# Fitting an antibody to a mixed surface on an SCP2 domain

A surface that mixes aromatic and aliphatic side chains with lysines and aspartates poses a chemical problem: a binder has to cover the nonpolar groups without stripping water from charges that find no partner. Here that surface belongs to an SCP2 domain-containing protein from Onchocercidae, possibly just one domain of it, and the binder is an antibody Fv. All structures and binding outcomes described here are computed predictions, and none comes from an assay.

Target sequence: MMQSGLFRFVLIGPDNVVKKWIVDFKVTPPVIAETGEGNVDVEMTMKDSDFMKIFTGKLQPDQVNMLI

Starting antibody: VH: QVQLVQSGAEVKKPGSSVKVSCKASGGSDIEYQISWVRQAPGQGLEYLGEVFPEFGLINYNKKFKGRVTITADKSTSTAYMELSSLRSEDTAVYYCARIDATYDENKPAKTYWGQGTMVTVSS VL: DVVMTQSPLSLPVTLGQPASISCRSSQSLLYDDEYSLLNWFQQRPGQSPRRLIYKASNRASGVPDRFSGSGSGTDFTLKISRVEAEDVGVYYCMQEYDDSPTFGQGTKLEIK

A model of the two together, with the target as the first chain:
Amino acid sequence: MMQSGLFRFVLIGPDNVVKKWIVDFKVTPPVIAETGEGNVDVEMTMKDSDFMKIFTGKLQPDQVNMLI
Amino acid sequence: QVQLVQSGAEVKKPGSSVKVSCKASGGSDIEYQISWVRQAPGQGLEYLGEVFPEFGLINYNKKFKGRVTITADKSTSTAYMELSSLRSEDTAVYYCARIDATYDENKPAKTYWGQGTMVTVSS
Amino acid sequence: DVVMTQSPLSLPVTLGQPASISCRSSQSLLYDDEYSLLNWFQQRPGQSPRRLIYKASNRASGVPDRFSGSGSGTDFTLKISRVEAEDVGVYYCMQEYDDSPTFGQGTKLEIK
């Protein structure tokens, strides 16, 4: 289960293309910010394909291999 | 309550391209993914790719890399799959499937399927 | 490529009797030593495919409890406790372990 807070996801694509998103998990359903920049509580880096699996319930967020 | 309606059947010549649309109507105001799968006559299922429009993310089956282009238009709730350099082996029914995001681990993701689009590739 | 092998390919069953379909993957589907990323799909004659099972053993929304999935790693089973007429169709396993999901060949279930 994702912790409450403001998260930045740094998503790494197959050609090393990086996308950044801020998602506010303090509400349900979460709110996606219009920008990936700004102050956040947590920053996570992961493969974009793993991120896709989280949002359809195929993986849990605490089970995803994080890139450091 | 979500209905997925795909564009109509197409007959194409080898070497051309086809673009199949998948339009959602009804449904909740929730994030979703669209997957594309095909089935040649009398054959099994084959994954092509999927898109997560809200985050601008796309995954492609590596076997089709370079020939499949998947896009989405959030304003019209429509996803597209384009297959280029068509061959006779690409003759199949093409399906879209919508998978709504789930934020509650105790609730399974809702999935909806389009009716299928027959694409026939012949000279 | 992860190769998915189903058996049997054809499965005639008497109404009300159990059915069992096997699926084997060419490599482990176990993610983080915890989940097997294996799905089961049903395709009734003339219809779009339908997901029955995800993560090897979880029923999808609206799937009757007579369907159950089991197995981990490389060996998986779909069971139907009591086959009904509406269960006629082709059943596919599918792996989502890597970024290029693959399906098994399918198992055609028929009422004999």
């Amino acid at each position: 289960m994702m912790q409450s807070g403001l998260f930045r996801f740094v998503l790494i694509g197959p050609d090393n293309v990086v996308k950044k998103w801020i998602v506010d998990f303090k509400v349900t359903p979460p709110v996606i910010a219009e920008t990936g920049e700004g102050n956040v509580d947590v920053e996570m880096t992961m493969k974009d394909s793993d991120f896709m699996k989280i949002f359809t319930g195929k993986l849990q967020p605490d089970q995803v291999n994080m890139l450091i | 309550q979500v209905q997925l309606v795909q564009s109509g059947a197409e007959v194409k010549k080898p070497g051309s391209s086809v673009k199949v649309s998948c339009k959602a109507s009804g449904g909740s105001d929730i994030e979703y993914q669209i997957s594309w799968v095909r089935q040649a006559p009398g054959q099994g299922l084959e994954y092509l790719g999927e898109v997560f429009p809200e985050f601008g993310l796309i995954n492609y089956n590596k076997k089709f890399k370079g020939r499949v282009t998947i896009t989405a238009d959030k304003s019209t709730s429509t996803a597209y799959m384009e297959l280029s350099s068509l061959r006779s082996e690409d003759t199949a029914v093409y399906y879209c499937a919508r998978i709504d995001a789930t934020y509650d681990e105790n609730k399974p993701a809702k999935t909806y399927w389009g009716q299928g689009t027959m694409v026939t590739v012949s000279s | 490529d992860v190769v998915m092998t189903q058996s049997p390919l054809s499965l005639p069953v008497t109404l009300g009797q159990p059915a069992s379909i096997s699926c084997r993957s060419s490599q482990s589907l176990l993610y983080d030593d915890e989940y097997s990323l294996l799905n089961w799909f049903q395709q009734r004659p003339g219809q779009s495919p339908r997901r029955l099972i995800y993560k090897a053993s979880n029923r999808a929304s609206g799937v009757p409890d007579r369907f159950s999935g089991s197995g981990s790693g490389t060996d998986f089973t779909l069971k139907i406790s009591r086959v009904e007429a509406e269960d006629v169709g082709v059943y596919y396993c599918m792996q989502e372990y890597d970024d290029s999901p693959t399906f098994g060949q399918g198992t055609k279930l028929e009422i004999k």

HC and LC mark the antibody's heavy and light chains, each numbered sequentially. Every mutant is compared with the parent sequence, meaning the best design up to that point.

## The heavy-chain aromatics and their surroundings

Q: What does HC Glu31→Gln/Phe55→Glu/Tyr103→Leu/Glu105→Ile do?

A: It is predicted to diminish binding greatly, and no reliable bound structure emerges. In the parent sequence, HC Phe55 lies against target Trp21, Val23, Ile32, Phe51 and Phe55, while HC Tyr103 covers target Pro29, Pro30 and Phe55. A carboxylate probably suits this nonpolar patch poorly, though no single substitution can be blamed.

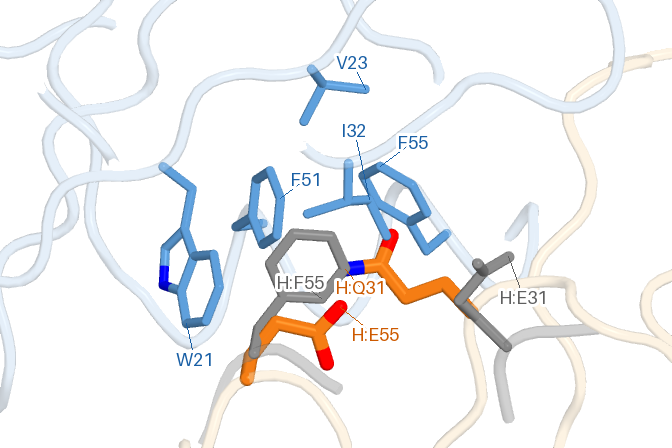
HC Phe55→Glu/Glu31→Gln is overlaid on the parent pose near target Trp21, Ile32 and Phe51, with old side chains gray, new ones orange and target residues blue. Dashes in these pictures mark polar contacts in a single prediction; the discussion ignores those that don't recur across predictions.

Q: How does HC Phe55→Asp/Tyr103→Val with LC Lys55→Tyr/Glu96→Ala fare?

A: Predicted affinity is far lower, again without a dependable pose. The same two rings are removed, along with the side chain of LC Glu96 that forms a salt bridge to target Lys58. Lost packing and lost charge pairing may both contribute.

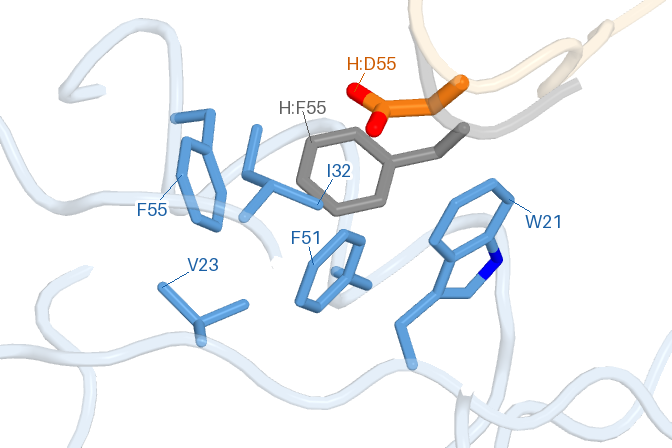
HC Phe55→Asp is overlaid on the parent pose among target Trp21, Val23, Ile32, Phe51 and Phe55.

## The light-chain side of the interface

Q: What follows from HC Glu31→Met/Glu54→Asp with LC Tyr31→Arg/Glu96→Asp?

A: The calculation favors this mutant, and it becomes the parent sequence. LC Arg31 turns a hydrogen bond to target Asp50 into a salt bridge, and LC Asp96 keeps the bridge to target Lys58. HC Met31 reaches target Pro30 as well as Ile32, while HC Asp54 draws back from the latter. Better matching of charged and nonpolar groups plausibly outweighs a lost hydrogen bond from the HC Gly56 backbone to target Lys19.

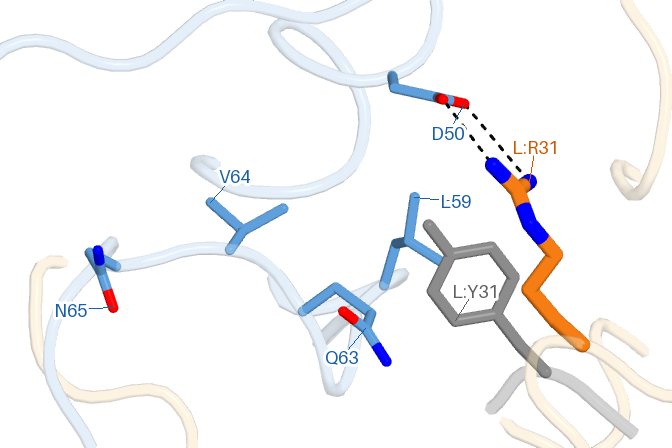
LC Tyr31→Arg is shown with target Asp50, Leu59 and Val64.

Q: What is the effect of LC Tyr35→Gln alone?

A: The predicted effect is negative. The tyrosine rests on target Leu59 and Gln60 and hydrogen-bonds to the latter's backbone, whereas glutamine holds no lasting contact. The bridge from LC Arg31 to target Asp50 also disappears, suggesting that the ring helps position its loop.

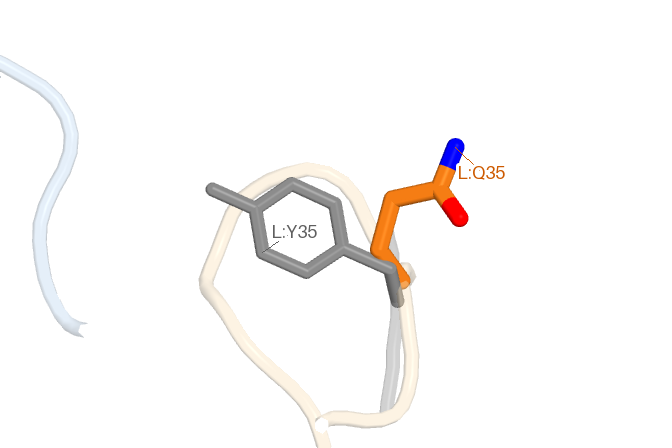
LC Tyr35→Gln is shown with the parent laid onto the mutant's pose and no target residue near enough to draw.

Q: And LC Asp98→Gln?

A: It is computed to be strongly unfavorable, and the antibody cannot be placed with confidence. The aspartate only grazes target Lys53, so its direct contacts do not explain the loss.

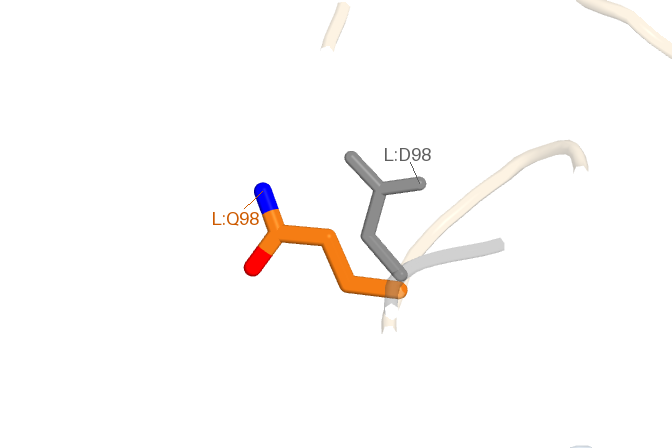
LC Asp98→Gln is overlaid on the parent pose, with no target residue near enough to draw.

Q: What happens next door, with LC Tyr97→Glu?

A: Predicted affinity is about the same, and the parent sequence stays. Either side chain merely brushes target Lys53. LC Arg31 comes close to that like charge, and LC Lys55 loses its hydrogen bond to the target Gly57 backbone, without evident net cost.

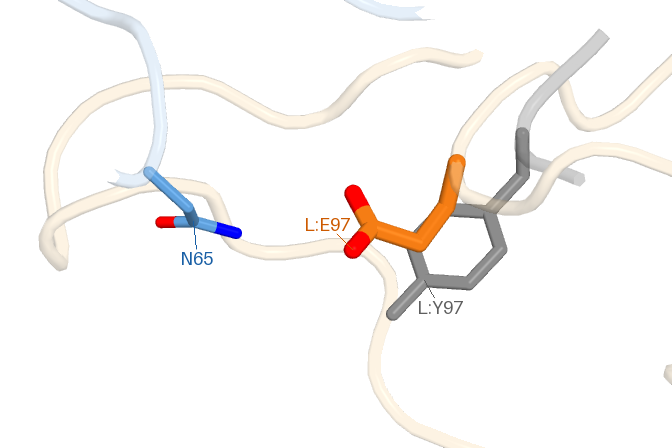
LC Tyr97→Glu is shown with target Asn65.

## Around target Thr56 and Gln63

Q: How does HC Gln33→Leu compare with the parent sequence?

A: It is predicted to boost binding and is carried forward. Both residues sit against target Met52 and Thr56, but leucine gives up a hydrogen bond to the Met52 backbone. Burying an amide costs hydration, and that bond may not have repaid the cost.

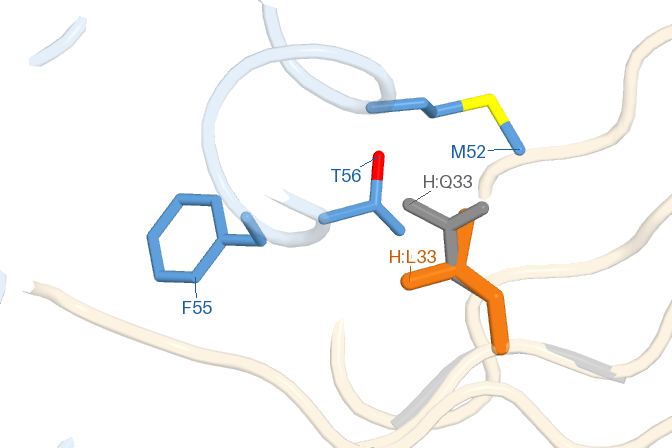
HC Gln33→Leu is shown with target Met52, Phe55 and Thr56.

Q: What comes of HC Thr102→Val/Asn106→Gly with LC Arg59→Leu/Ala60→Asp?

A: Predicted affinity is higher, and all four substitutions join the parent sequence. Only HC position 102 has steady target contact. Valine, like threonine, makes a backbone-to-backbone hydrogen bond with target Phe55 and leans on target Thr56. Replacing a hydroxyl with a methyl may ease burial, but the contacts do not reveal which substitution helps.

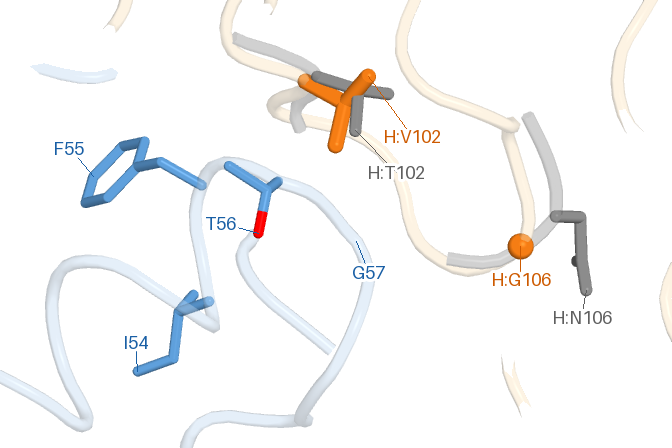
HC Thr102→Val/Asn106→Gly is shown with target Ile54, Phe55, Thr56 and Gly57.

Q: What does LC Glu34→Thr do?

A: The predicted effect is neutral, so it is not kept. Threonine hydrogen-bonds to target Gln63, which glutamate hardly reaches in the parent sequence. Such a bond may do little more than replace one to water.

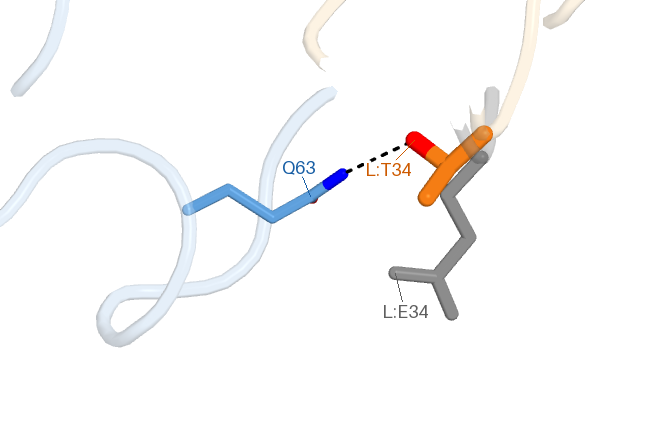
LC Glu34→Thr is shown beside target Gln63.

## The nonpolar patch and its charged neighbors

Q: How does HC Val51→Ile/Phe55→Tyr/Asp100→Glu with LC Asp96→Gly fare?

A: The calculation strongly disfavors it and yields no trustworthy pose. HC Val51 and Asp100 scarcely meet the target. Tyrosine, however, would bring a hydroxyl to the nonpolar patch around target Trp21, and glycine cannot bridge to target Lys58. Either could matter, as could altered loop shapes.

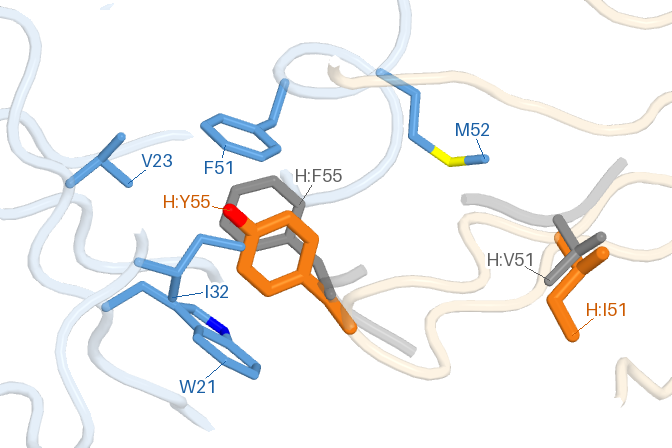
HC Phe55→Tyr/Val51→Ile is overlaid on the parent pose near target Trp21, Val23, Ile32, Phe51 and Met52.

Q: What about HC Asp100→Leu/Glu105→Val with LC Arg31→Gly/Lys55→Tyr?

A: This combination is predicted to diminish binding. Glycine forfeits the salt bridge to target Asp50 and the contact with target Leu59, a likely cost. LC Tyr55 trades contact with target Lys58 for a hydrogen bond to the target Gly57 backbone, while the two HC positions touch the same residues as before.

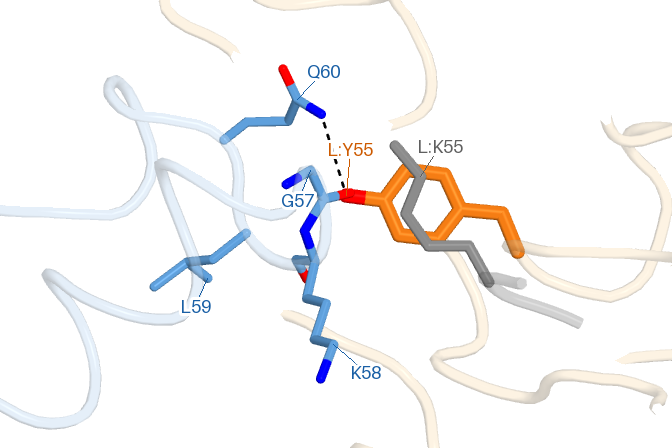
LC Lys55→Tyr is shown with target Gly57, Lys58, Leu59 and Gln60.

Q: What results from HC Leu57→Lys with LC Arg31→Tyr/Glu34→Gly/Asp96→Glu?

A: Predicted affinity is much lower. HC Leu57 nestles against target Leu11, Asp48, Phe51 and Met52. Lysine gains a salt bridge to Asp48 but lets go of Leu11 and Phe51. LC Tyr31 also reduces the bridge with target Asp50 to a hydrogen bond, and HC Val102 and Ala109 leave target Thr56. The new ion pair apparently cannot offset these losses.

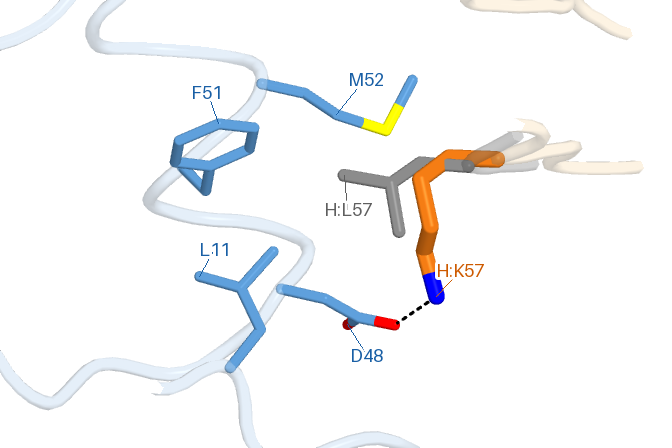
HC Leu57→Lys is shown with target Leu11, Asp48, Phe51 and Met52.

Q: How does HC Asp29→Asn/Leu57→Phe/Val102→Thr with LC Glu34→Thr compare?

A: It is computed to be highly unfavorable. HC Phe57 lacks leucine's contact with target Phe51, HC Thr102 no longer rests on target Thr56, and HC Leu33 and Glu50 part from target Met52. The bulkier ring may fit poorly despite being nonpolar, although it is not tested alone.

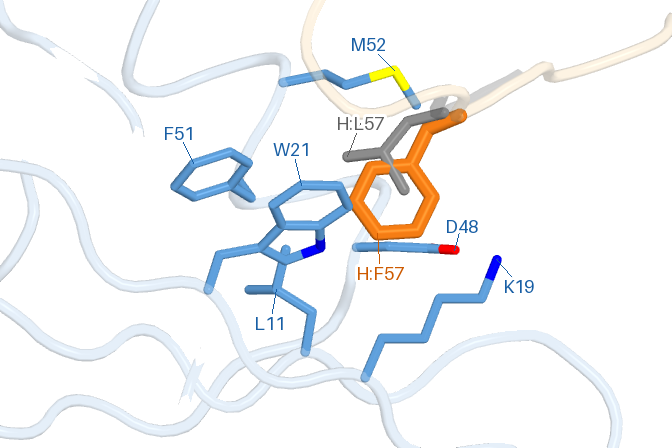
HC Leu57→Phe is shown with target Leu11, Trp21, Asp48, Phe51 and Met52.

## The rim near target Pro29 and Met1

Q: What does HC Asp29→Asn do by itself?

A: Predicted binding is essentially unchanged, and the parent sequence stands. Both residues only skim target Pro29. With LC Glu34→Thr also neutral alone, suspicion for the previous mutant shifts toward HC positions 57 and 102. The bridge from LC Asp99 to target Lys47 is lost here without apparent penalty.

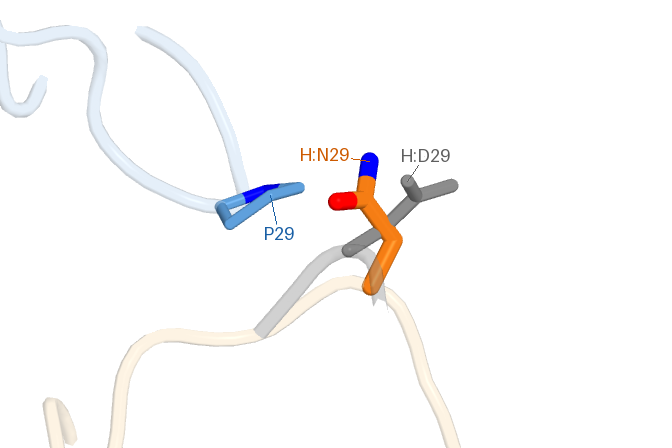
HC Asp29→Asn is shown beside target Pro29.

Q: And HC Glu105→Ser?

A: The calculation shows no clear preference, so glutamate stays. Serine replaces packing against target Met1 and Gln60 with hydrogen bonds to the Met1 backbone and to Gln60, seemingly an even exchange. LC Asp99 again loses its bridge.

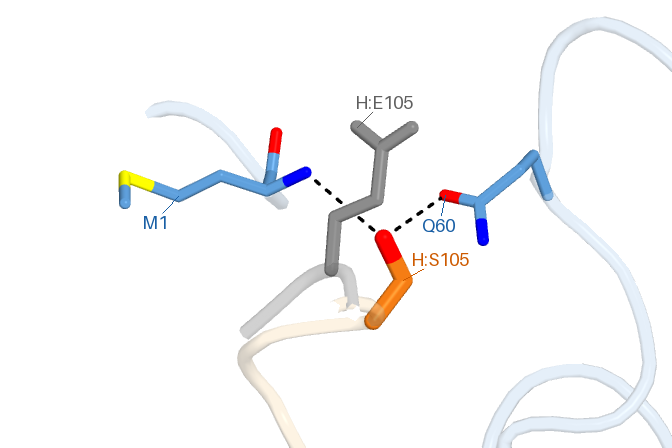
HC Glu105→Ser is shown with target Met1 and Gln60.

## Contacts across both chains

Q: What follows from HC Leu33→Gln/Asp54→Glu/Val102→Thr with LC Arg31→Tyr?

A: The predicted effect of restoring these starting residues is negative. HC Gln33 regains its hydrogen bond to the target Met52 backbone, and HC Glu54 returns to target Ile32. However, HC Thr102 loses the backbone bond to target Phe55, and LC Tyr31 does not pair with target Asp50. This agrees with the earlier gains without apportioning them.

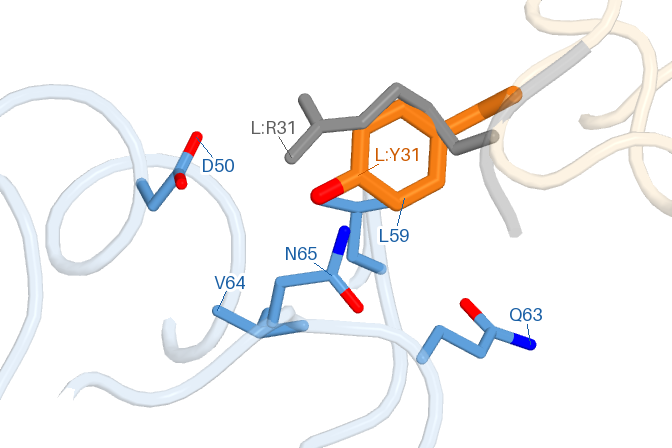
LC Arg31→Tyr is shown with target Asp50, Leu59 and Gln63.

Q: What is the effect of HC Phe55→Leu/Glu105→Ser/Ala109→Leu with LC Asp32→Pro?

A: The mutant is heavily disfavored by the calculation. HC Leu55 still meets target Trp21, Ile32 and Phe51 but misses Val23. HC positions 109 and 102 both lose their packing against target Thr56, perhaps because the larger leucine crowds that spot, and LC Pro32 slips away from target Gln63. The serine is neutral alone, making the other three the likelier causes.

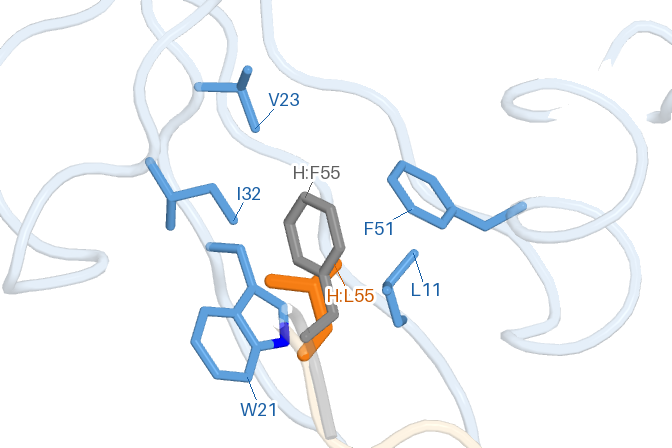
HC Phe55→Leu is shown with target Leu11, Trp21, Val23, Ile32 and Phe51.

Q: How does LC Lys55→Gln fare?

A: Predicted affinity is lower. Glutamine stays against target Lys58 and even adds a hydrogen bond to its backbone, so the local contacts offer no clear explanation. Elsewhere LC Leu37 parts from target Lys58, which may contribute. LC Asp99 loses its bridge too, but neutral mutants share that loss.

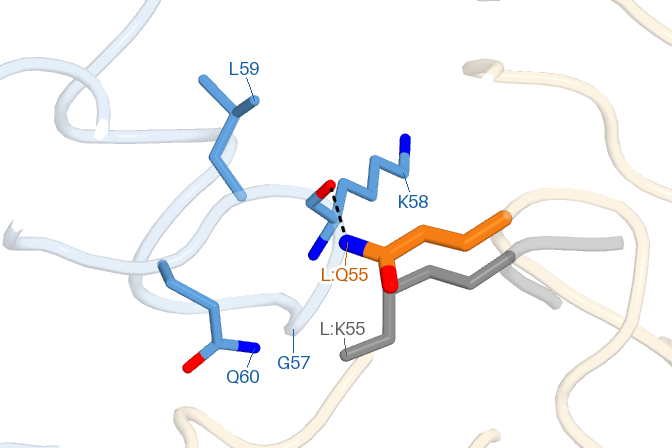
LC Lys55→Gln is shown with target Gly57, Lys58, Leu59 and Gln60.

## The whole interface

The best design carries HC Glu31→Met/Gln33→Leu/Glu54→Asp/Thr102→Val/Asn106→Gly and LC Tyr31→Arg/Arg59→Leu/Ala60→Asp/Glu96→Asp. Its predicted affinity is far higher than that of the starting antibody, and its interface is modelled with confidence.

Best design: VH: QVQLVQSGAEVKKPGSSVKVSCKASGGSDIMYLISWVRQAPGQGLEYLGEVFPDFGLINYNKKFKGRVTITADKSTSTAYMELSSLRSEDTAVYYCARIDAVYDEGKPAKTYWGQGTMVTVSS VL: DVVMTQSPLSLPVTLGQPASISCRSSQSLLRDDEYSLLNWFQQRPGQSPRRLIYKASNLDSGVPDRFSGSGSGTDFTLKISRVEAEDVGVYYCMQDYDDSPTFGQGTKLEIK

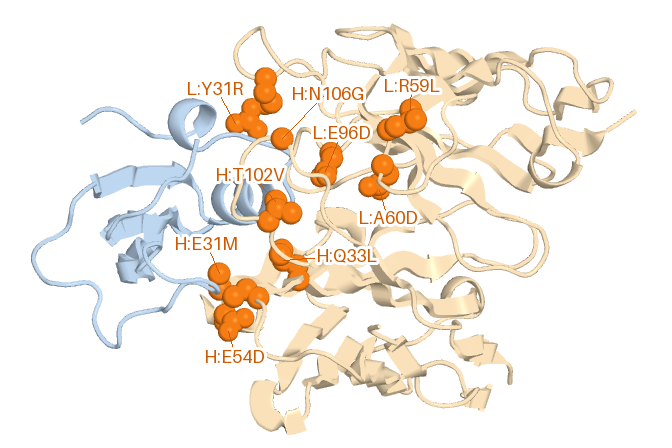
The whole complex is shown with the target pale blue, the antibody pale orange and side chains that differ from the start as orange spheres.

On the heavy chain, the predictions favor nonpolar side chains of suitable size. HC Phe55 covers target Trp21, Val23, Ile32 and Phe51, HC Leu57 fits beside target Leu11 and Met52, and HC Tyr103 lies over target Pro30 and Phe55. HC Leu33, Val102 and the small Ala109 surround target Thr56. Of these preferences, only leucine at HC position 33 is isolated by a single substitution, and the rest are inferred from combinations.

On the light chain, the favored designs offer complementary charges: LC Arg31 for target Asp50 and an acid at LC position 96 for target Lys58. Single substitutions also support keeping LC Tyr35, Lys55 and Asp98, even though the aspartate hardly touches the target.

The predictions argue against placing charges at HC positions 55 and 57, changing the size of those residues or of HC Ala109, and removing the partners of target Asp50 and Lys58. They also give little reason to chase extra hydrogen bonds at the rim, where such bonds bring no computed gain.